# Reshaping a nanobody against tRNA 2-thiouridine synthesizing protein A

The target is tRNA 2-thiouridine synthesizing protein A, a small bacterial sulfur carrier. The site is a mostly helical surface where hydrophobic side chains lie between acidic and basic ones.

Target sequence: MRWDAGRMGCGELIVGLKQRLATLPPGSSLELLAEDPGVSEDLPAWCRLTGHRLVEAHPPRYVIEPRKEA

Starting nanobody: QVQLVESGGGLVQAGGSLRLSCAASGFTVSRASSGWYRQAPGKEREFVAAILSASGSTYYADSVKGRFTISRDNAKNTVYLQMNSLKPEDTAVYYCAVDIKYEYYGYDGILYWGQGTQVTVSS

Computed backbone of the complex, before any changes:
Amino acid sequence: MRWDAGRMGCGELIVGLKQRLATLPPGSSLELLAEDPGVSEDLPAWCRLTGHRLVEAHPPRYVIEPRKEA
Amino acid sequence: QVQLVESGGGLVQAGGSLRLSCAASGFTVSRASSGWYRQAPGKEREFVAAILSASGSTYYADSVKGRFTISRDNAKNTVYLQMNSLKPEDTAVYYCAVDIKYEYYGYDGILYWGQGTQVTVSS
Repeated sequence: MRWDAGRMGCGELIVGLKQRLATLPPGSSLELLAEDPGVSEDLPAWCRLTGHRLVEAHPPRYVIEPRKEA
Repeated sequence: QVQLVESGGGLVQAGGSLRLSCAASGFTVSRASSGWYRQAPGKEREFVAAILSASGSTYYADSVKGRFTISRDNAKNTVYLQMNSLKPEDTAVYYCAVDIKYEYYGYDGILYWGQGTQVTVSS
């Protein structure tokens, strides 16, 4: 799945990210394009805190793999 | 060194409230994202709530939304979890954690954990 969030603010972006990750099949990932500067700081933290895997982080591009319990 | 000390746990009747505190030292709470987790006997530790450092945004597990509130007090270097409308299912050891970045660009980090505080909710 790809999502171009543009310059969406970090707080709104992470809410949208959570919703999109919940729809992914097991083993899928999300490619995110996010231009808000706060995303480079908050997104890695959010992934570590919630258990999602941050596969790639090269701002403005990120790849996230949801890590849910079976 | 990074230290987290949880307090405020105890025994409370269903429908009651508790406020957990996580006093931090060795880092500044306002510059680190933080979370609360819980572990009931025989279960895996589960995510409860998070507060993100840059945006200040908060996130909750579905099981606690509308009942629990995470916050921080930068002057006291402390993270809080306000727990309202408590249920017996909320009985667990509650842990706070902080995400400490060790790379300047903010992509790498590690969670530091407190020792936990027991919350017991009687019916």

All structures and effects described here are a structural model's predictions, plausible but untested by experiment. Residues are numbered sequentially along each chain, not by an antibody scheme.

The nanobody's second binding loop, CDR2, starts out against target Glu41, Asp42 and Trp46. CDR3 surrounds target Arg48, and the framework rests on target Leu49 and Thr50. Every change is made in the nanobody, and each mutant is built on and compared with the baseline, the best design so far.

## Glycine in place of Ser33

Ser33, in CDR1, grazes target Asp42, Ala45 and Leu49. With glycine there, computed binding goes down sharply, and the change is dropped. The mutant has no reliable pose. Glycine may loosen the loop, though the faint original contacts do not explain so large a loss.

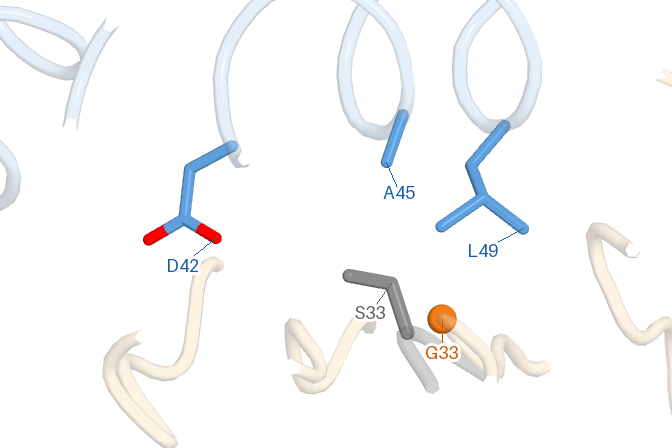
Glycine in place of Ser33 near target Asp42, Ala45 and Leu49, with the old side chain gray, the new residue orange and the target blue. Each close-up shows one of several predicted models, with close polar atoms joined by dashes; the text goes by what most predictions agree on, which may be fewer bonds.

## Asparagine in place of Ser33

The same lightly touching serine now becomes a larger amide. Computed binding goes down, again without a dependable pose. Since shrinking and enlarging it both cost something, serine may be a close fit for this spot.

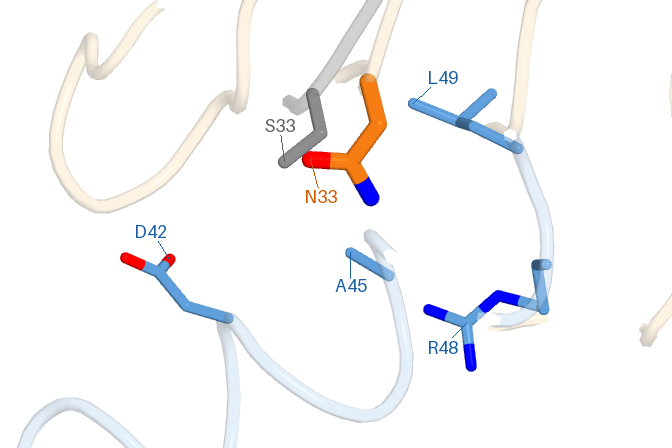
Asparagine in place of Ser33, near target Asp42, Ala45, Arg48 and Leu49.

## Arginine in place of Tyr105, histidine in place of Leu111

In CDR3, Tyr105 has no lasting target contact, while Leu111 lies against target Arg48 and Leu49. The pair sends computed binding down. Neither new residue holds the target, and nanobody Tyr107 loses its hydrogen bond to Arg48 and its contact with target Pro59. Losing leucine's hydrophobic surface may contribute.

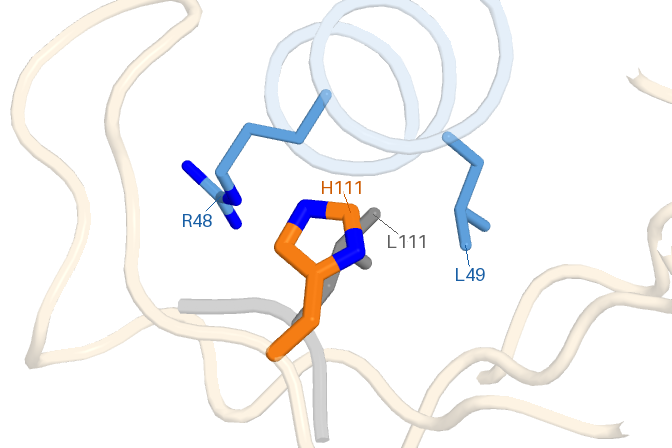
Histidine in place of Leu111, with target Arg48 and Leu49.

## Tryptophan in place of Ser34, glutamate in place of Gly35

Both original CDR1 residues only brush target Leu49. Computed binding goes down, and the mutant's placement is uncertain. Added bulk or a charge near that leucine could be responsible.

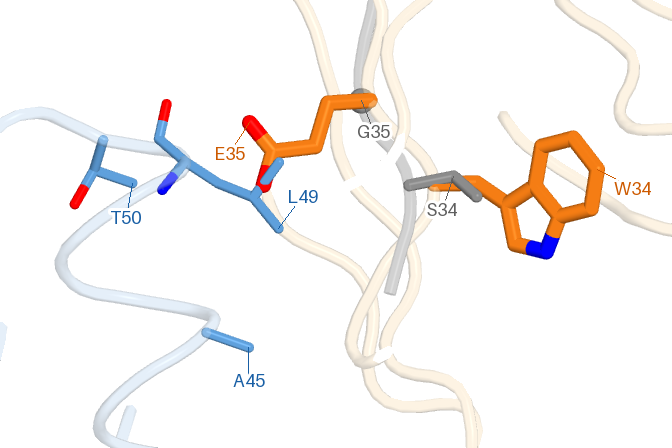
Tryptophan and glutamate in place of Ser34 and Gly35, overlaid on the baseline pose near target Ala45, Leu49 and Thr50.

## Threonine in place of Ser34, glycine in place of Ser55, arginine in place of Tyr107

Ser34 skims target Leu49, and Ser55 in CDR2 hydrogen-bonds to target Asp42 through backbone and side chain. Tyr107 covers target Ser40, Pro44, Ala57 and Pro59, its backbone bonding to target Arg48.

Computed binding goes down. Thr34 still skims Leu49, Gly55 lets go of Asp42, and Arg107 reaches the backbone of target Leu54, close to the like charge of target Arg53. The lost Asp42 bonds are one plausible cost among several.

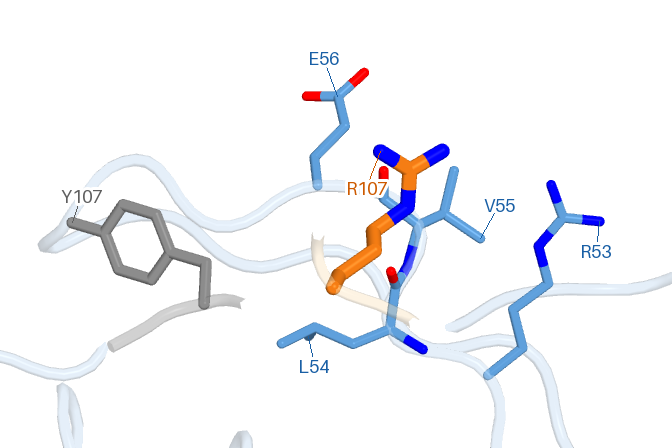
Arginine in place of Tyr107 near target Arg53 and Leu54, with the baseline overlaid on the mutant's pose.

## Arginine in place of Leu52, asparagine in place of Ser55 and Asp108

Leu52, in CDR2, rests on target Asp42 and Trp46. Ser55 bonds to Asp42, and Asp108 in CDR3 grazes target Arg48. Here computed binding goes far down, with no trustworthy pose. A long, charged side chain may suit leucine's snug position poorly, but the three effects cannot be separated.

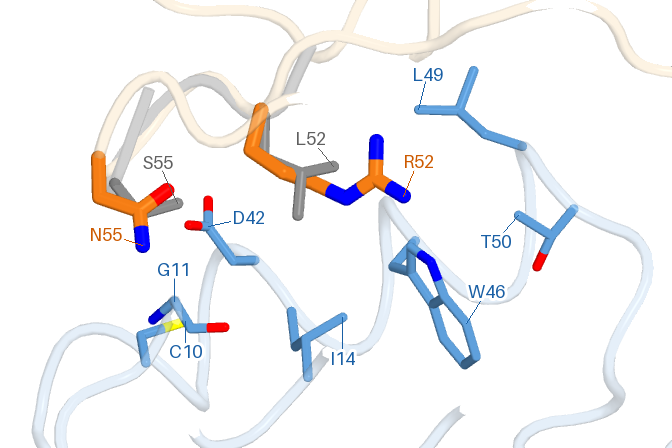
Arginine and asparagine in place of Leu52 and Ser55, overlaid on the baseline pose near target Asp42 and Trp46.

## Arginine in place of Tyr107, aspartate in place of Gly109

Tyr107 spans the patch around target Pro44 and Pro59, while nearby Gly109 hardly reaches target Arg48. Together the changes bring computed binding down. Asp109 forms a salt bridge with Arg48, but Arg107 finds no stable partner. A new ion pair does not ensure a net gain.

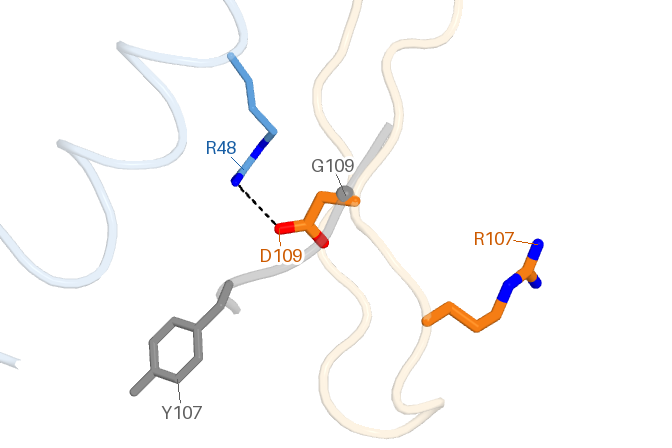
Arginine and aspartate in place of Tyr107 and Gly109 near target Arg48, with the baseline overlaid on the mutant's pose.

## Arginine in place of Lys101

Lys101, in CDR3, makes only glancing contact with target Arg48. Computed binding goes up, and this mutant replaces the starting design as the baseline. Arg101 hydrogen-bonds to the backbone of target Ser40. The charge is unchanged, so the gain probably comes from arginine's longer reach and additional hydrogen-bond donors.

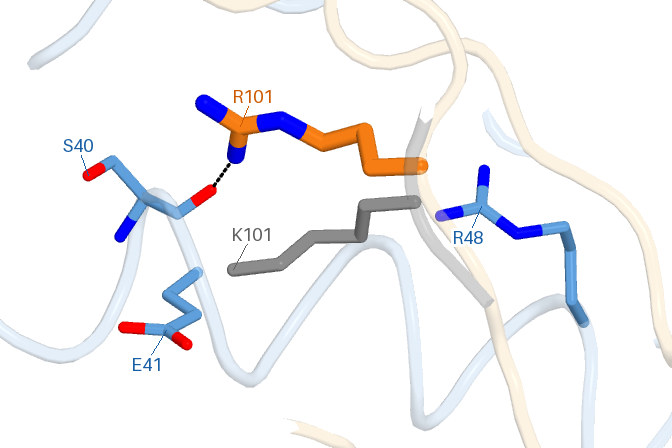
Arginine in place of Lys101, with target Ser40, Glu41 and Arg48.

## Isoleucine in place of Leu52, lysine in place of Ser53, arginine in place of Asp108

Leu52 sits on target Asp42 and Trp46, its neighbor Ser53 hydrogen-bonds to target Glu41 and Asp42, and Asp108 brushes target Arg48.

Computed binding goes down steeply. Lys53 gains a salt bridge with Glu41, but Ile52 misses Trp46, and the backbone at nanobody positions 53 to 55 no longer bonds to Asp42. Nanobody Arg101 also ends up near the like-charged Arg48. The combination seems to unseat CDR2.

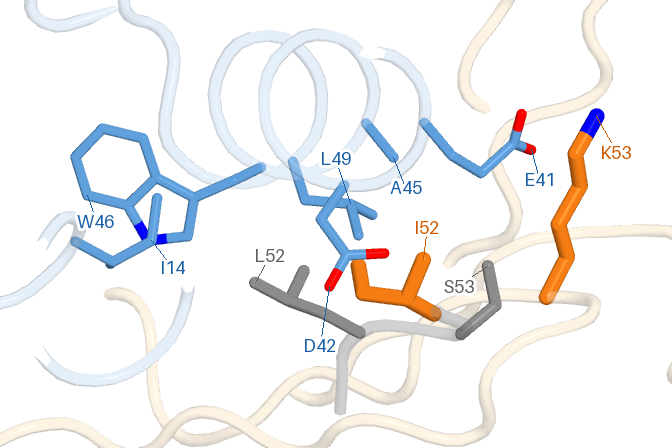
Isoleucine and lysine in place of Leu52 and Ser53, with target Glu41, Asp42 and Trp46.

## Glutamate in place of Gly109

Gly109 lies at the fringe of target Arg48. Glutamate takes computed binding down a long way and leaves the pose unresolved. Aspartate could pair with Arg48 from here, though in a mutant that also lost ground, so the loop may need glycine's flexibility more than a charge.

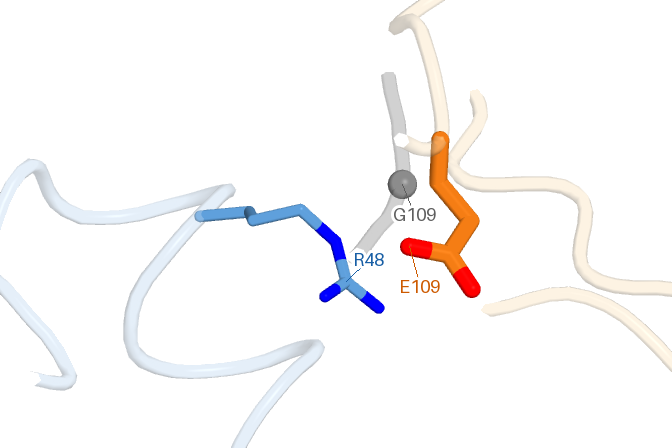
Glutamate in place of Gly109, with target Arg48.

## Tyrosine in place of Asp108

Asp108 has only marginal contact with target Arg48. Computed binding holds about level, and the baseline keeps aspartate. Tyr108 is just as peripheral, which probably explains why such different chemistry is tolerated.

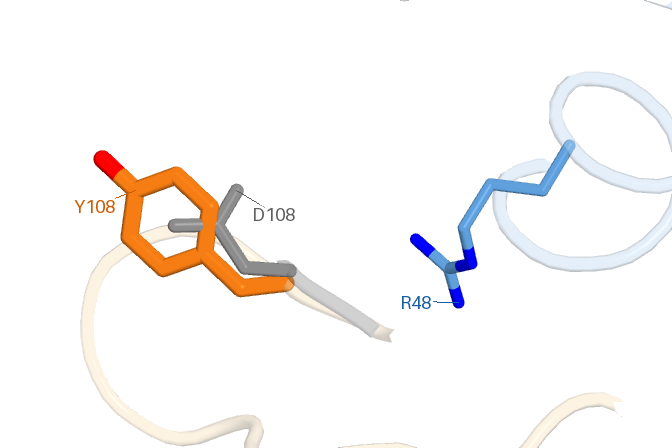
Tyrosine in place of Asp108, with target Arg48.

## Asparagine in place of Ala54 and Ser55, leucine in place of Ser57

In CDR2, Ala54 touches target Gly38 and Glu41, Ser55 touches target Cys10, and both hydrogen-bond to target Asp42. Ser57 bonds to the backbone of target Gly11.

Computed binding goes down. Asn54 keeps the backbone bond to Asp42, Asn55 disengages, and Leu57 leans on Cys10 and Gly11 without a hydrogen bond. Nanobody Arg101 also loses its bond to target Ser40. Small residues may let this turn approach more closely.

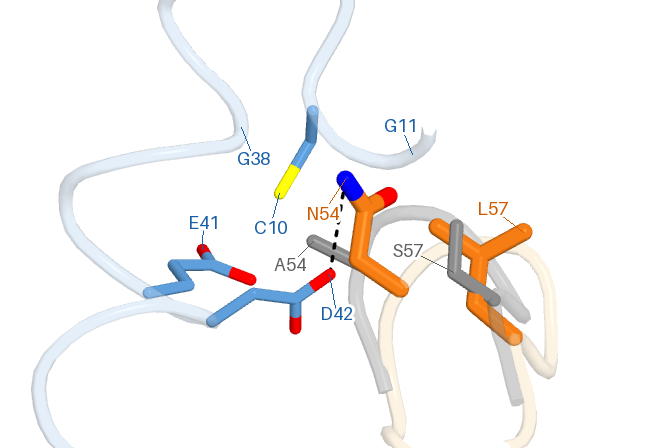
Asparagine and leucine in place of Ala54 and Ser57, with target Cys10, Gly11 and Asp42.

## Leucine in place of Ala50 and Ile100, tyrosine in place of Asp108

Ala50, in CDR2, scarcely reaches target Leu49. In CDR3, Ile100 has no consistent contact and Asp108 grazes target Arg48. Computed binding goes up sharply, and all three changes enter the baseline.

Leu50 nestles against target Trp46 and Leu49. Nanobody Glu44 and Tyr59 gain bonds to target Lys68 and Glu69 respectively, while nanobody Phe47 leaves target Thr50. Leu100 stays clear of the target, and Tyr108 alone made little difference. Better hydrophobic filling by Leu50 is therefore a reasonable guess, although no mutant isolates it.

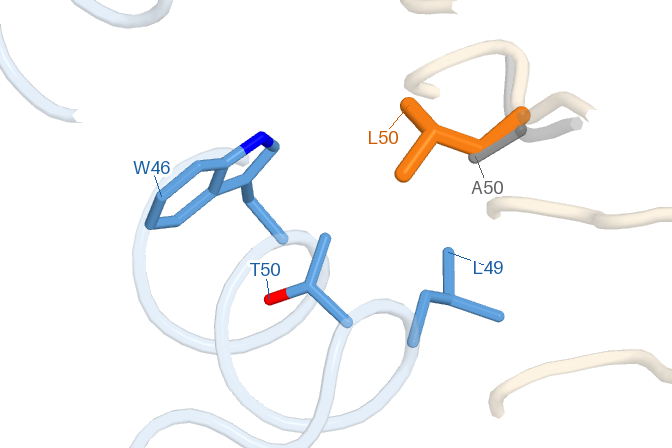
Leucine in place of Ala50, with target Trp46, Leu49 and Thr50.

## Arginine in place of Tyr107

Tyr107 now lies on target Pro44, Ala57 and Pro59, with its backbone bonded to target Arg48. Computed binding is essentially unchanged, and tyrosine stays. Arg107 preserves the backbone bond and the Ala57 contact. Both earlier mutants carrying this arginine lost that bond, so it may matter more than the ring.

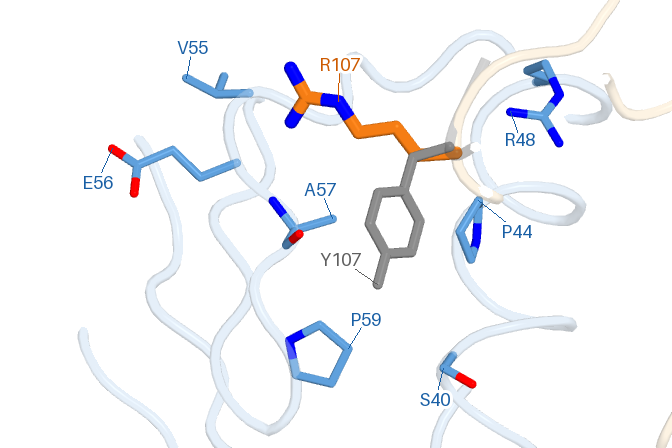
Arginine in place of Tyr107, with target Pro44, Arg48, Ala57 and Pro59.

## Methionine in place of Leu52

Leu52 fits among target Ile14, Asp42, Ala45 and Trp46. With methionine, computed binding goes down heavily. Met52 keeps all these partners but Ile14, and nanobody Glu44, Ser57 and Tyr59 lose polar bonds, although Arg101 gains a salt bridge with target Glu41. Leucine's branched shape appears to matter beyond its hydrophobicity.

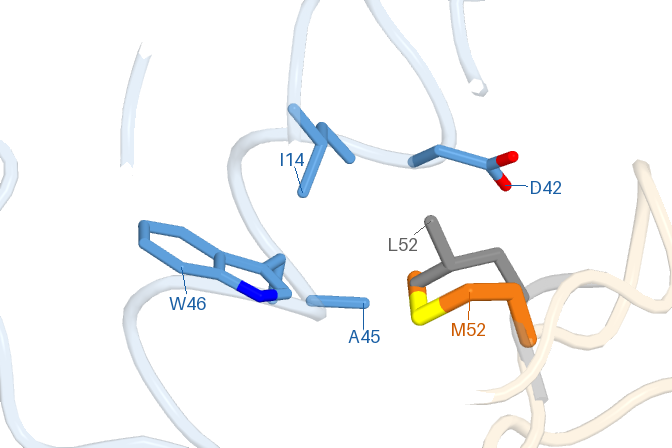
Methionine in place of Leu52, with target Ile14, Asp42, Ala45 and Trp46.

## Tyrosine in place of Ser34, asparagine in place of Ser53

In this baseline Ser34 brushes target Leu49, and Ser53 only skims target Glu41 and Asp42. Computed binding goes up, and both changes are carried forward. Asn53 presses against Glu41 and hydrogen-bonds to it, while Tyr34 remains marginal. The amide offers the more visible explanation, but tyrosine could also contribute.

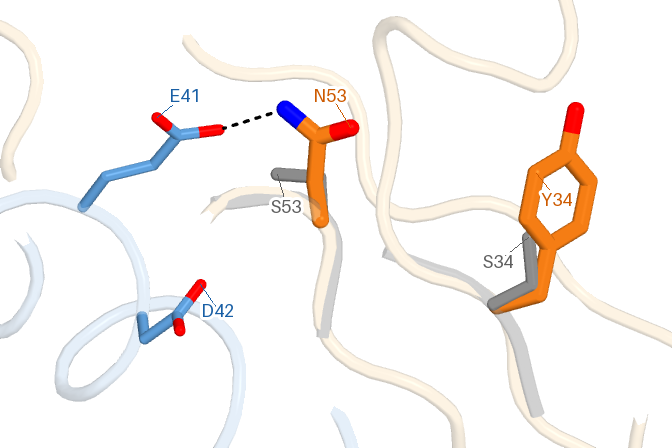
Tyrosine and asparagine in place of Ser34 and Ser53, with target Glu41 and Asp42.

## Leucine in place of Gly35

Gly35, in CDR1, lightly touches target Leu49. Computed binding goes far down, and no convincing pose emerges. Together with the earlier mutant carrying glutamate here, this suggests little room for a sizable side chain.

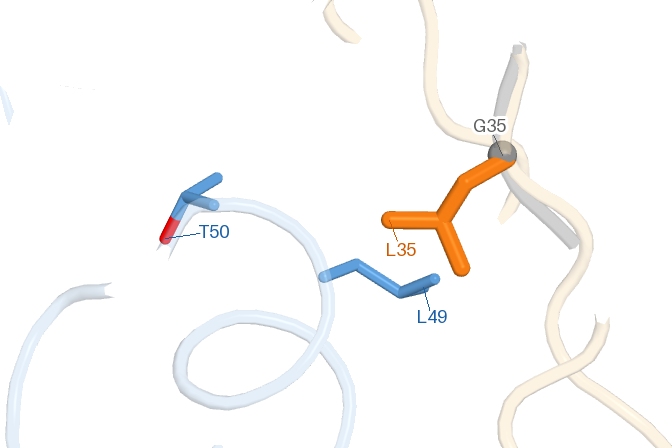
Leucine in place of Gly35, overlaid on the baseline pose near target Leu49 and Thr50.

## Lysine in place of Tyr34, arginine in place of Asn53, serine in place of Asp99

Tyr34 grazes target Leu49, and Asn53 bonds to target Glu41. Asp99, in CDR3, touches target Ala45 and Leu49 and forms a salt bridge with target Arg48.

Computed binding goes down markedly. Lys34 stays peripheral and Arg53 pairs with Glu41, but Ser99 retains only Leu49. Nanobody Leu52 and Ser57 also lose their holds on target Ile14 and Gly11. The missing Arg48 bridge is a likely cost, though it is not tested alone.

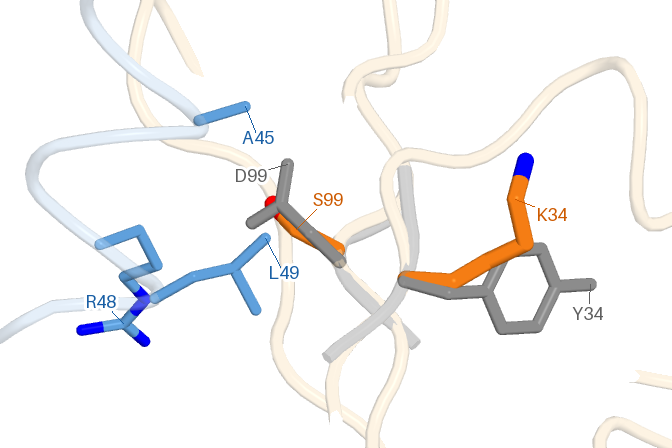
Lysine and serine in place of Tyr34 and Asp99, with target Ala45, Arg48 and Leu49.

## The resulting nanobody

The best design carries Tyr34, Leu50, Asn53, Leu100, Arg101 and Tyr108. Its computed binding is far above that of the start, and its interface is predicted with confidence.

Final sequence: QVQLVESGGGLVQAGGSLRLSCAASGFTVSRASYGWYRQAPGKEREFVALILNASGSTYYADSVKGRFTISRDNAKNTVYLQMNSLKPEDTAVYYCAVDLRYEYYGYYGILYWGQGTQVTVSS

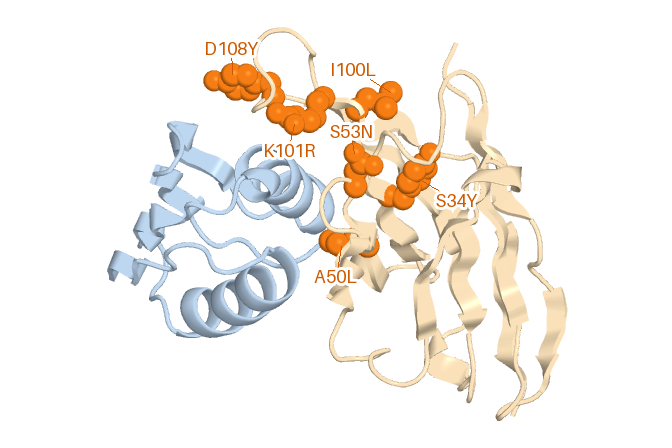
The final complex, with the target pale blue, the nanobody pale orange and the changed side chains as orange spheres.

## What this target wants from a binder

The predictions favor closely fitted hydrophobic side chains over target Ile14, Trp46 and Leu49. Nanobody Leu50 and Leu52 supply them, flanked by Tyr37, Tyr59 and Leu111.

At target Glu41 and Asp42, they favor a compact, neutral CDR2 turn that donates hydrogen bonds: Asn53, Ala54 and Ser55, with Ser57 bonding to target Gly11. Target Arg48 is best met by an acid at nanobody position 99 and the backbone at 107, where tyrosine and arginine can both serve. Arginine is preferred to lysine at nanobody position 101, and 108 accepts aspartate or tyrosine.

The predictions argue against replacing nanobody Leu52, even conservatively, and against disturbing Ser33, Gly35 or Gly109. They also discourage gaining a salt bridge at the expense of existing packing and backbone hydrogen bonds.